Antibody Fv design against the yippee-like protein of Trypanosoma congolense

The target is the yippee-like protein of the parasite Trypanosoma congolense, possibly a single domain of it.

Target sequence: MVQRFRVLMGGSEGYSCRRCGAHLCDVGDVISREFRGKHGKAYLVNRCFNFYFGPPEEKELRTGKHIVRDTFCSNCDAYFGWTYDFAYEDKQRYKISRFVMERKLLQLVSVPPPSPTGGEVAT

Starting Fv: VH: EVQLVESGGGLVQPGGSLRLSCAASGFTNNLYYMHWVRQAPGKGLEWVASILVTVGLTYYADSVKGRFTISADTSKNTAYLQMNSLRAEDTAVYYCAREYGVPFDYWGQGTLVTVSS VL: DIQMTQSPSSLSASVGDRVTITCRASQRVYGIGLVAWYQQKPGKAPKLLIYSASILQSGVPSRFSGSRSGTDFTLTISSLQPEDFATYYCQQYGYGNPFTFGQGTKVEIK

Modelled complex:
């Protein structure tokens, strides 16, 4: 079971694009911290925001051959990771539709809690 | 230059079958998504099915699951949509469209499928 | 599934007008900024204008722009030209299936 490591008490944490600050994912969507990208440590995350895809490419990764698409910040075009479209090895298929985010390209940001006096917005 | 050409449309009775083709040319890479999108007369666009060409990974709209099959033959640079158990509501112009990073950046001209008794 | 609701369903405008079309996603969903805008003229296939909510496709005139505010997406034509009279569709893409289109907005000559 993926650990949920935050409880919303009226605020949240997220990873933002290090170049421009655009929100890219919520901390609660991090599945694993044991991944590695092109430039060192990476997160595996369930979903991302504010991005666009590059074309699909076949890559030989440490865990076998995959089809991936690079991900880019939609605000500033900075590369920040990739998504898995396909994994040739059965044991790697849990990654499909999930994202690798390179830690060096991210910044952790705390989202201020909503105003307690009626600024609160339903999700 | 990139071109997509659909064919195989026509008149068919309810319960019948048709196979549509989407011939692609001008692509320099064989690893891309091909989509089928349909448009009923006077109506909007509806996504139908997708395939990751070369790999054969497929996706379907709920409205066509179990009846339609998308496939591709990379040696012919052609994607196919096999449509079985056709219904009147399947009447539409069927487009194929490419996704190569950018969504649906090239479209064919469309082929008309009419399902009528 | 995400529903994409466009408004208005049609509008009339003159050459030179600023035109705004809105598309609302049925829920605030993660990756929702993966919205594209298409232009379709009668008897023709759709043409991609905008992807990822705000990125202008190559070859599309700069009078077209896109933006997002929460679950609301906007296509703006800053100064309508004669060739811009068409039907416009938004589309949610990128989170596998389904790829959901809005119902369309017909832009007509006044």
């Amino acid at each position: 079971m993926v650990q949920r490591f935050r409880v919303l008490m009226g605020g949240s944490e997220g990873y933002s694009c290090r170049r421009c600050g655009a929100h890219l994912c919520d901390v609660g969507d991090v599945i694993s911290r044991e991944f590695r990208g092109k430039h060192g440590k990476a997160y595996l995350v369930n979903r991302c925001f504010n991005f666009y895809f590059g074309p699909p490419e076949e890559k030989e990764l440490r865990t076998g051959k995959h089809i991936v698409r690079d991900t880019f910040c939609s605000n500033c075009d900075a590369y920040f990771g990739w998504t898995y479209d396909f994994a040739y090895e059965d044991k790697q298929r849990y990654k499909i539709s999930r994202f690798v985010m390179e830690r060096k390209l991210l910044q952790l940001v705390s989202v201020p809690p909503p105003s307690p006096t009626g600024g609160e917005v339903a999700t | 230059e990139v071109q997509l050409v659909e064919s195989g449309g026509g008149l068919v009775q309810p319960g019948g079958s048709l196979r549509l083709s989407c011939a692609a040319s001008g692509f320099t890479n064989n690893l891309y998504y091909m989509h089928w999108v349909r448009q009923a007369p006077g109506k909007g666009l509806e996504w139908v099915a997708s395939i990751l060409v070369t790999v054969g990974l497929t996706y379907y709209a709920d409205s066509v699951k179990g009846r339609f099959t998308i496939s591709a033959d990379t040696s012919k640079n052609t994607a196919y949509l096999q449509m079985n158990s056709l219904r009147a509501e399947d009447t539409a112009v069927y487009y194929c469209a490419r996704e190569y990073g950018v969504p649906f950046d090239y479209w064919g001209q469309g082929t008309l499928v009419t399902v009528s008794s | 599934d995400i529903q994409m609701t466009q408004s208005p369903s049609s509008l009339s405008a003159s050459v030179g007008d600023r035109v705004t079309i809105t598309c609302r996603a049925s829920q605030r969903v993660y990756g929702i900024g993966l919205v594209a805008w298409y232009q379709q003229k009668p008897g023709k296939a759709p043409k991609l204008l905008i992807y990822s909510a705000s990125i202008l496709q190559s070859g599309v005139p700069s009078r077209f722009s896109g933006s997002r505010s929460g679950t609301d997406f906007t296509l703006t034509i800053s100064s309508l030209q004669p060739e811009d009279f068409a039907t416009y569709y938004c589309q949610q893409y990128g989170y596998g299936n389904p790829f959901t289109f809005g119902q369309g907005t017909k832009v007509e000559i006044k």

The site spans several strands and adjoining loops. It includes an aromatic stretch (F49, F51, Y52, F53), the prolines P55 and P56, nonpolar I67, F86 and F99, and charged R69 and D85. Binder residues carry H: or L: for the heavy or light chain, numbered sequentially along each, while target residues have no prefix. All structures and effects on binding are computational predictions, not measurements. Each candidate is built on the running best and compared with it.

1. H:V55->L + L:Y51->V. The valine in CDR-H2 rests against I67 and F86, and the framework tyrosine grazes Y52. The predicted effect is strongly negative, and the starting design stays. No reliable binding arrangement emerges. Leucine may be too long for the valine's niche, but either replacement could be responsible.

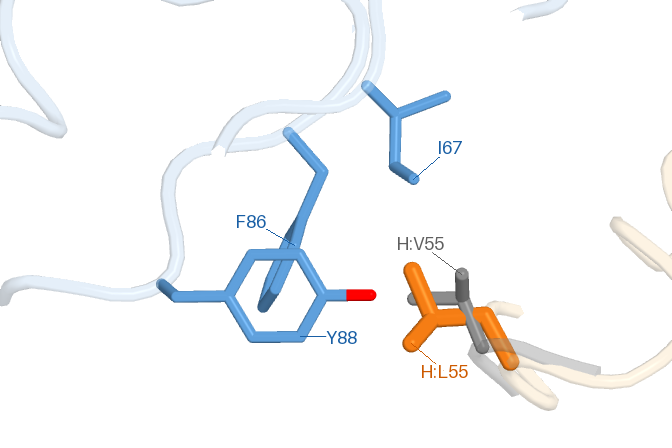
H:V55->L near I67, F86 and Y88, with the old side chain gray, the new one orange and target residues blue. Dashes in these pictures mark polar contacts in a single prediction; the discussion ignores those that don't recur across predictions.

2. L:Y51->K + L:G94->Y. The tyrosine only brushes Y52, as the CDR-L3 glycine does F53. Predicted affinity is essentially unchanged, and neither replacement is kept. The lysine finds no stable partner, while the new tyrosine lies against F51 and F99. That gain may be cancelled by the loss of H:Y33's packing on D85 and L:S52's hydrogen bond to the F51 backbone.

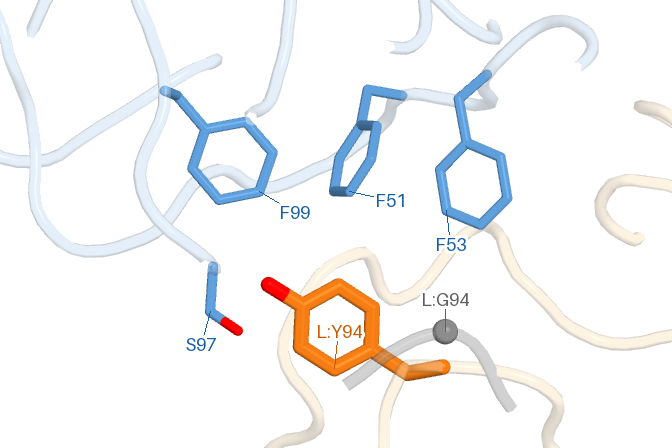
L:G94->Y with F51, F53, S97 and F99.

3. H:Y33->P + L:Y95->T. The CDR-H1 tyrosine lies against D85 and hydrogen-bonds to it, and the CDR-L3 tyrosine touches F99. The pair is expected to reduce affinity sharply and is dropped. The model cannot place this Fv with confidence, plausibly because two contacting rings disappear at once and proline has no hydrogen to donate to D85.

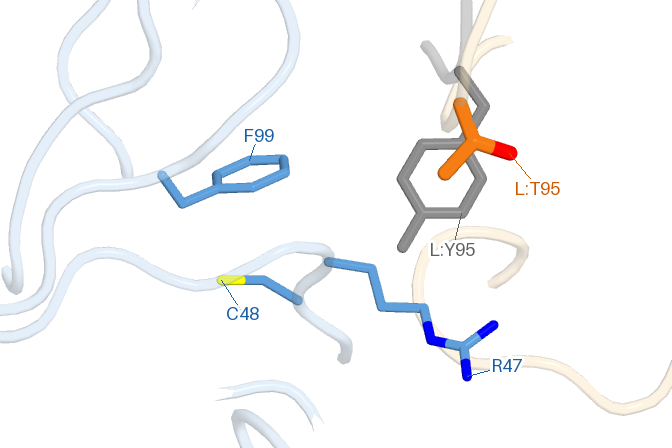
L:Y95->T laid onto the earlier design's pose, with R47, C48 and F99.

4. H:Y33->E + L:G31->L. H:Y33 engages D85, and the CDR-L1 glycine makes a backbone-to-backbone hydrogen bond with C48. The modelled interaction gets much weaker, so the starting design remains. Again the placement is uncertain. Glutamate would put negative charge beside an aspartate, and leucine could disturb a close backbone approach.

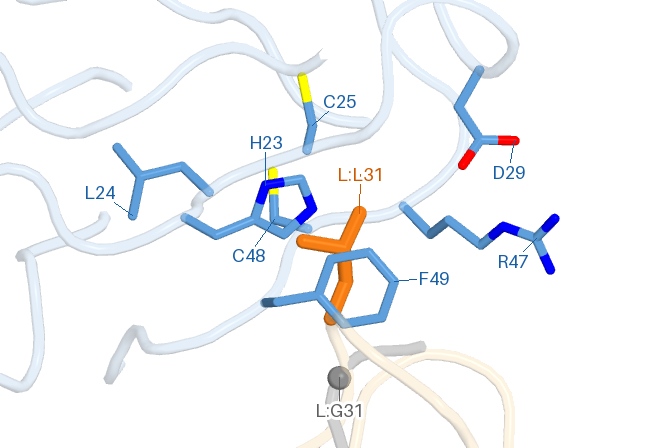
L:G31->L laid onto the earlier design's pose, with C25, R47, C48 and F49.

5. L:Y30->R + L:L34->F. In CDR-L1, the tyrosine contacts R47 and F49, and the leucine sits on F51 and F53. The predicted effect is negative, and both are discarded. Arginine bonds to the S97 backbone instead, phenylalanine keeps the leucine's partners, and H:L31 adds contact with E58. The lost tyrosine packing or a poorer fit of the rigid ring may outweigh these gains.

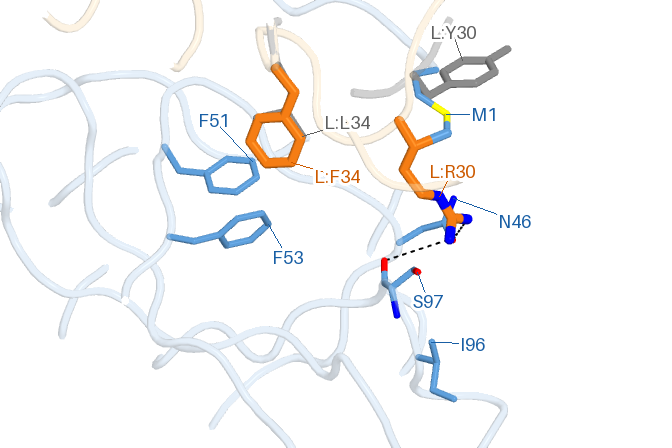
L:Y30->R + L:L34->F near F51, F53 and S97, with the old binder laid onto the new pose.

6. H:Y100->T + L:G94->D. The CDR-H3 tyrosine covers P55 and P56, and the glycine lightly touches F53. This candidate is expected to reduce affinity and is set aside. Threonine only skims G54 and the prolines, and aspartate has no lasting contact, although H:L31 reaches E58. Aromatic rings stack well on proline, so losing this one is a likely cost.

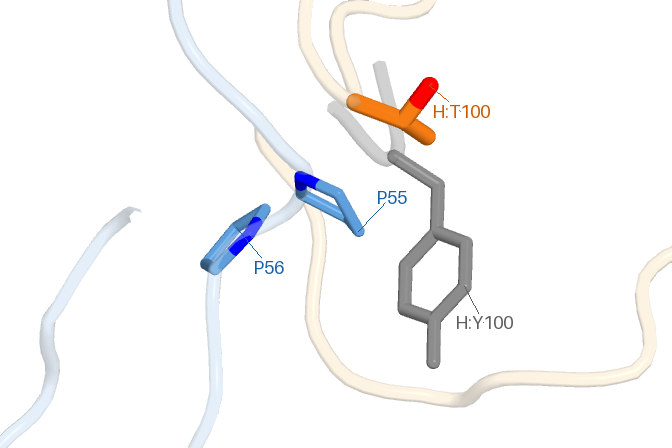
H:Y100->T beside P55 and P56.

7. L:I32->N + L:G33->N. Neither CDR-L1 residue has a persistent target contact. The modelled interaction gets stronger, and this becomes the running best. L:N32 rests on F49, and L:N33 hydrogen-bonds to the F51 backbone. Other contacts shift: L:G31 now pairs with the N50 backbone, L:Y30 leaves R47 and F49, and L:R68 loses its bond to N50, while H:L31 gains E58 and H:L52 gains I67. Asparagine's short amide suits exposed backbone groups, so the pair probably helps seat the loop along this stretch.

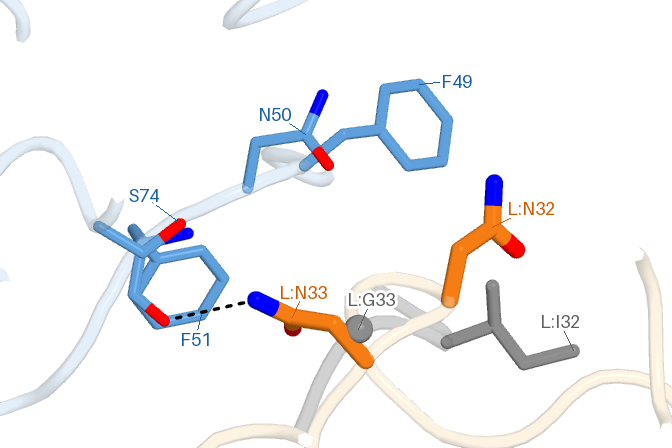
L:I32->N + L:G33->N with F49, N50, F51 and S74.

8. H:N30->R + L:I55->R. The CDR-H1 asparagine makes no regular contact, and the CDR-L2 isoleucine leans on Y52 and S74. The predicted effect is positive, and both replacements carry forward. L:R55 keeps that packing, bonds to the S74 backbone and forms a salt bridge with D77. Its long stem and charged tip offer the likelier explanation, since H:R30 stays unengaged, though neither is tested alone.

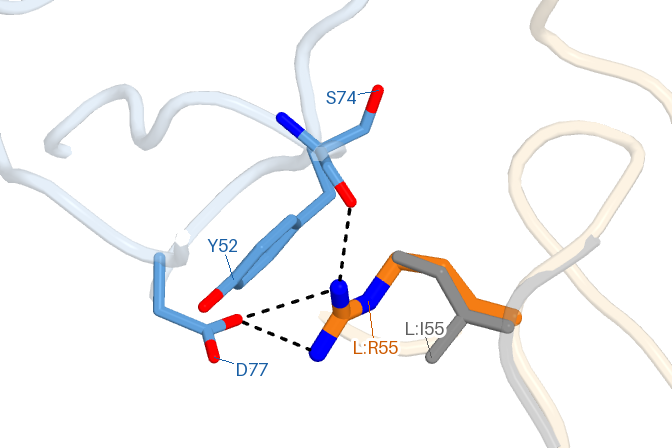
L:I55->R with Y52, S74 and D77.

9. L:G31->L + L:Y51->I. The glycine pairs with the N50 backbone, and the tyrosine grazes Y52. The modelled interaction gets weaker, leaving candidate 8 in place. Leucine touches F49 but the backbone bond is gone, while isoleucine still grazes Y52. L:Y30 loses its packing on F51 and F99, and L:N33 its packing on N50, suggesting that a side chain at position 31 unsettles the loop.

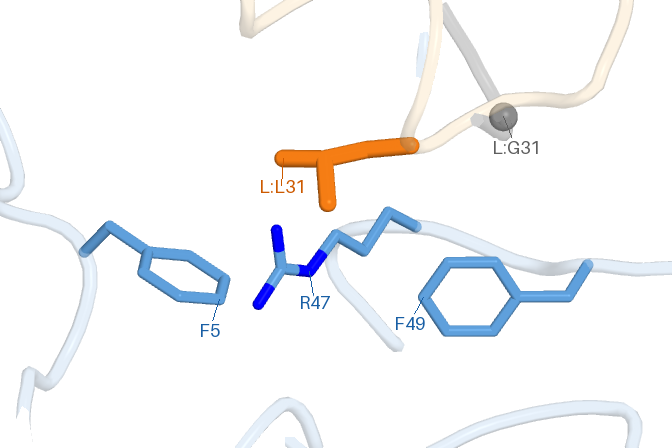
L:G31->L near F5, R47 and F49, with the old binder laid onto the new pose.

10. H:Y100->Q + L:Y95->H. H:Y100 covers the prolines. L:Y95 by now lies against T83 and S97 and hydrogen-bonds to T83, D85 and the Y84 backbone. Affinity is expected to fall, and the pair is not kept. Histidine preserves much of this network and adds F53, missing only the Y84 bond, whereas glutamine scarcely meets P55 and P56. The uncovered prolines seem the likelier cause.

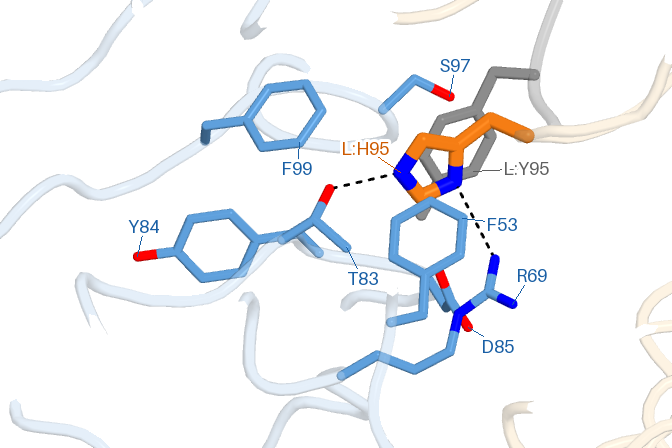
L:Y95->H among F53, T83, Y84, D85 and S97.

11. H:E99->Q + L:Y30->K. The CDR-H3 glutamate forms a salt bridge with R69. The tyrosine now contacts F51 and F99 and bonds to the S97 backbone. The predicted effect is neutral, so candidate 8 stands. Glutamine just brushes R69, lysine has no steady partner, and L:Y95 loses its hold on T83 and its bond to D85. The contacts do not explain why so much can go at no evident cost.

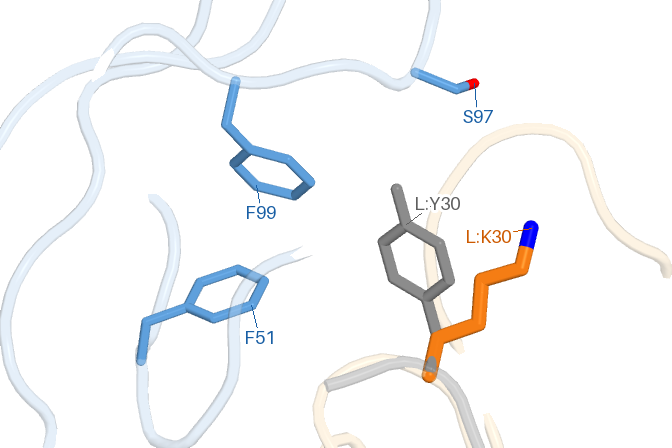
L:Y30->K with F51, S97 and F99.

12. H:Y100->I + L:Y95->S. One tyrosine covers P55 and P56, and the other engages T83, Y84, D85 and S97. The predicted effect is negative, and both are dropped. Isoleucine skims G54 and the prolines, and serine hardly reaches R69 and D85. H:Y33 picks up P56, apparently too little to make up for the two rings.

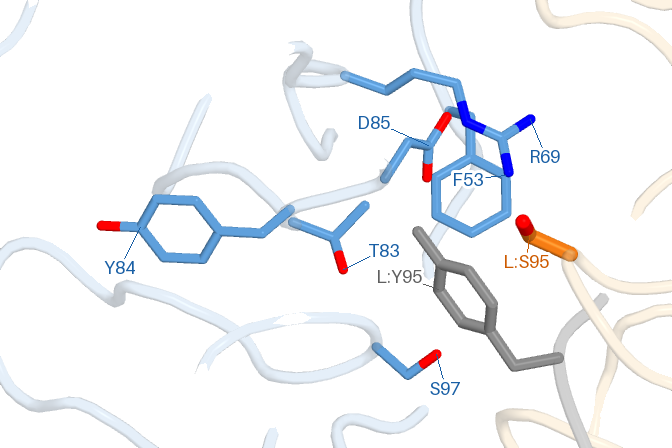
L:Y95->S with R69, T83, Y84, D85 and S97.

13. L:G31->Y + L:R55->M. The glycine bonds to the N50 backbone, and the arginine engages Y52, S74 and D77. These replacements are expected to reduce affinity and go no further. Methionine retains the packing on Y52 and S74 but neither polar interaction. Tyrosine grazes R47 and F49 without the backbone bond, while L:Y30 slips off F51 and F99 and L:N32 off F49. Both losses probably contribute.

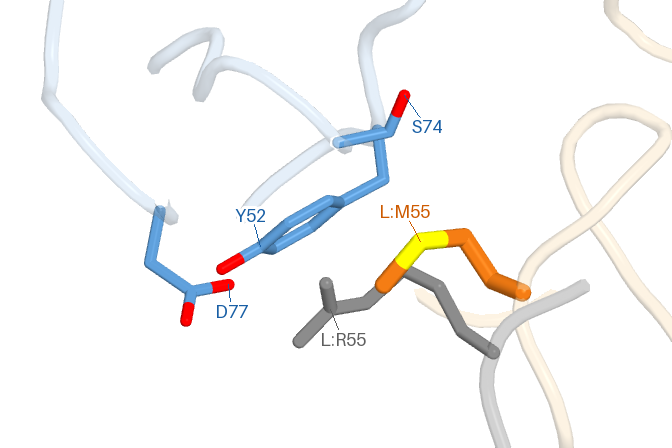
L:R55->M beside Y52, S74 and D77.

14. H:V53->T + L:Y30->I. The CDR-H2 valine has no stable target contact, while the tyrosine meets F51, F99 and the S97 backbone. The pair is expected to enhance affinity and becomes the running best. Threonine remains unengaged and isoleucine only brushes F51. H:V55 gains Y88, and L:Y95 loses its bond to D85. A subtle reseating is possible, but the contacts give no clear reason for the gain.

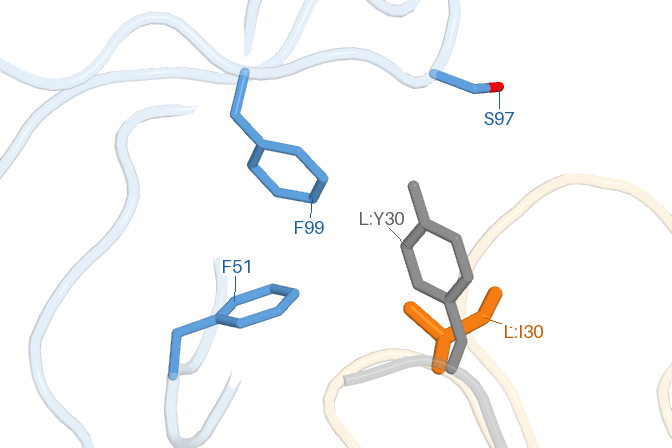
L:Y30->I with F51, S97 and F99.

15. L:I30->V + L:L34->Y. The isoleucine brushes F51, and the leucine sits on F51 and F53. The modelled interaction gets much weaker, and candidate 14 is retained. Both new residues keep the same partners, but H:Y33 loses its packing on D85, and L:Y95 trades F99 for R69. As in candidate 5, a ring at position 34 may be too bulky, shifting the Fv.

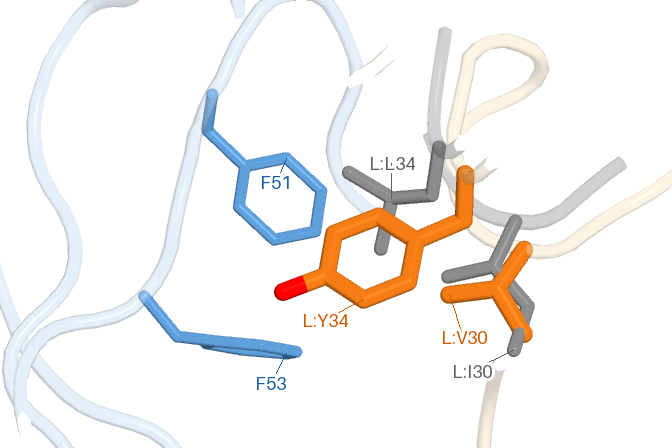
L:I30->V + L:L34->Y beside F51 and F53.

16. H:G101->Q + L:Y95->L. The CDR-H3 glycine lightly touches F53 through P56. The tyrosine contacts F53, T83, S97 and F99 and hydrogen-bonds to T83. The predicted effect is strongly negative, and neither is adopted. Glutamine presses on P55, and leucine keeps F53, S97 and F99 but loses T83 entirely. Crowding near the prolines and the missing hydroxyl are both plausible causes.

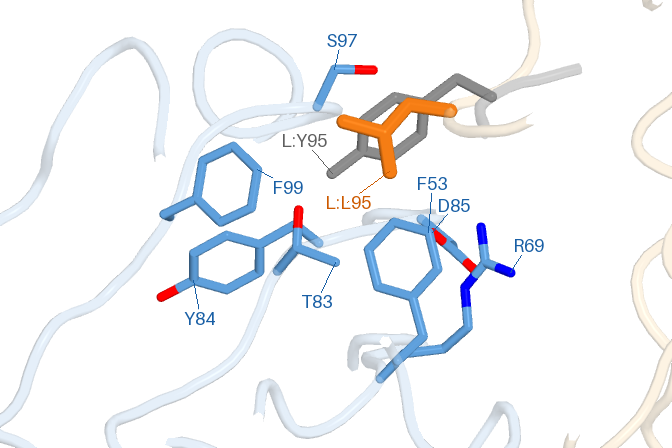
L:Y95->L among F53, T83, S97 and F99.

The best design overall is candidate 14, carrying H:N30->R + H:V53->T + L:Y30->I + L:I32->N + L:G33->N + L:I55->R. Its interface is confidently modelled, and its predicted binding is far better than that of the start.

Final Fv: VH: EVQLVESGGGLVQPGGSLRLSCAASGFTNRLYYMHWVRQAPGKGLEWVASILTTVGLTYYADSVKGRFTISADTSKNTAYLQMNSLRAEDTAVYYCAREYGVPFDYWGQGTLVTVSS VL: DIQMTQSPSSLSASVGDRVTITCRASQRVIGNNLVAWYQQKPGKAPKLLIYSASRLQSGVPSRFSGSRSGTDFTLTISSLQPEDFATYYCQQYGYGNPFTFGQGTKVEIK

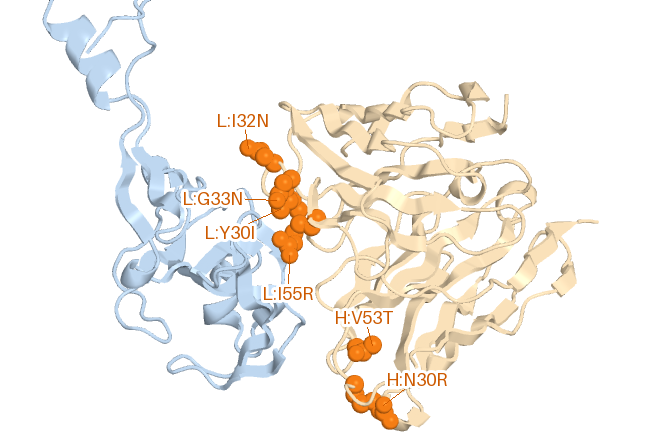
The whole final complex, with the target pale blue, the binder pale orange and side chains that differ from the start as orange spheres.

The predictions favor a binder that follows the target's backbone at N50 and F51 while covering the nonpolar surfaces nearby. In CDR-L1 that means glycine at L:31, asparagines at L:32 and L:33, and leucine at L:34 against F51 and F53, with L:S52 also bonding to the F51 backbone. Arginine at L:55 suits the combination of Y52, S74 and D77. Tyrosines are favored at H:100 over the prolines, at H:33 against D85, and at L:95 between F53, T83 and F99. Aliphatic H:L31, H:L52 and H:V55 surround I67. The H:E99 salt bridge to R69 persists but appears less essential, and L:30 does not need a ring.

The predictions argue against side chains at L:31, aromatics at L:34, removal of those three tyrosines or the L:55 charge and, more tentatively, extra bulk at H:55 or H:101. Because every replacement is tested with a partner, these preferences remain inferences, firmest where different pairings agree.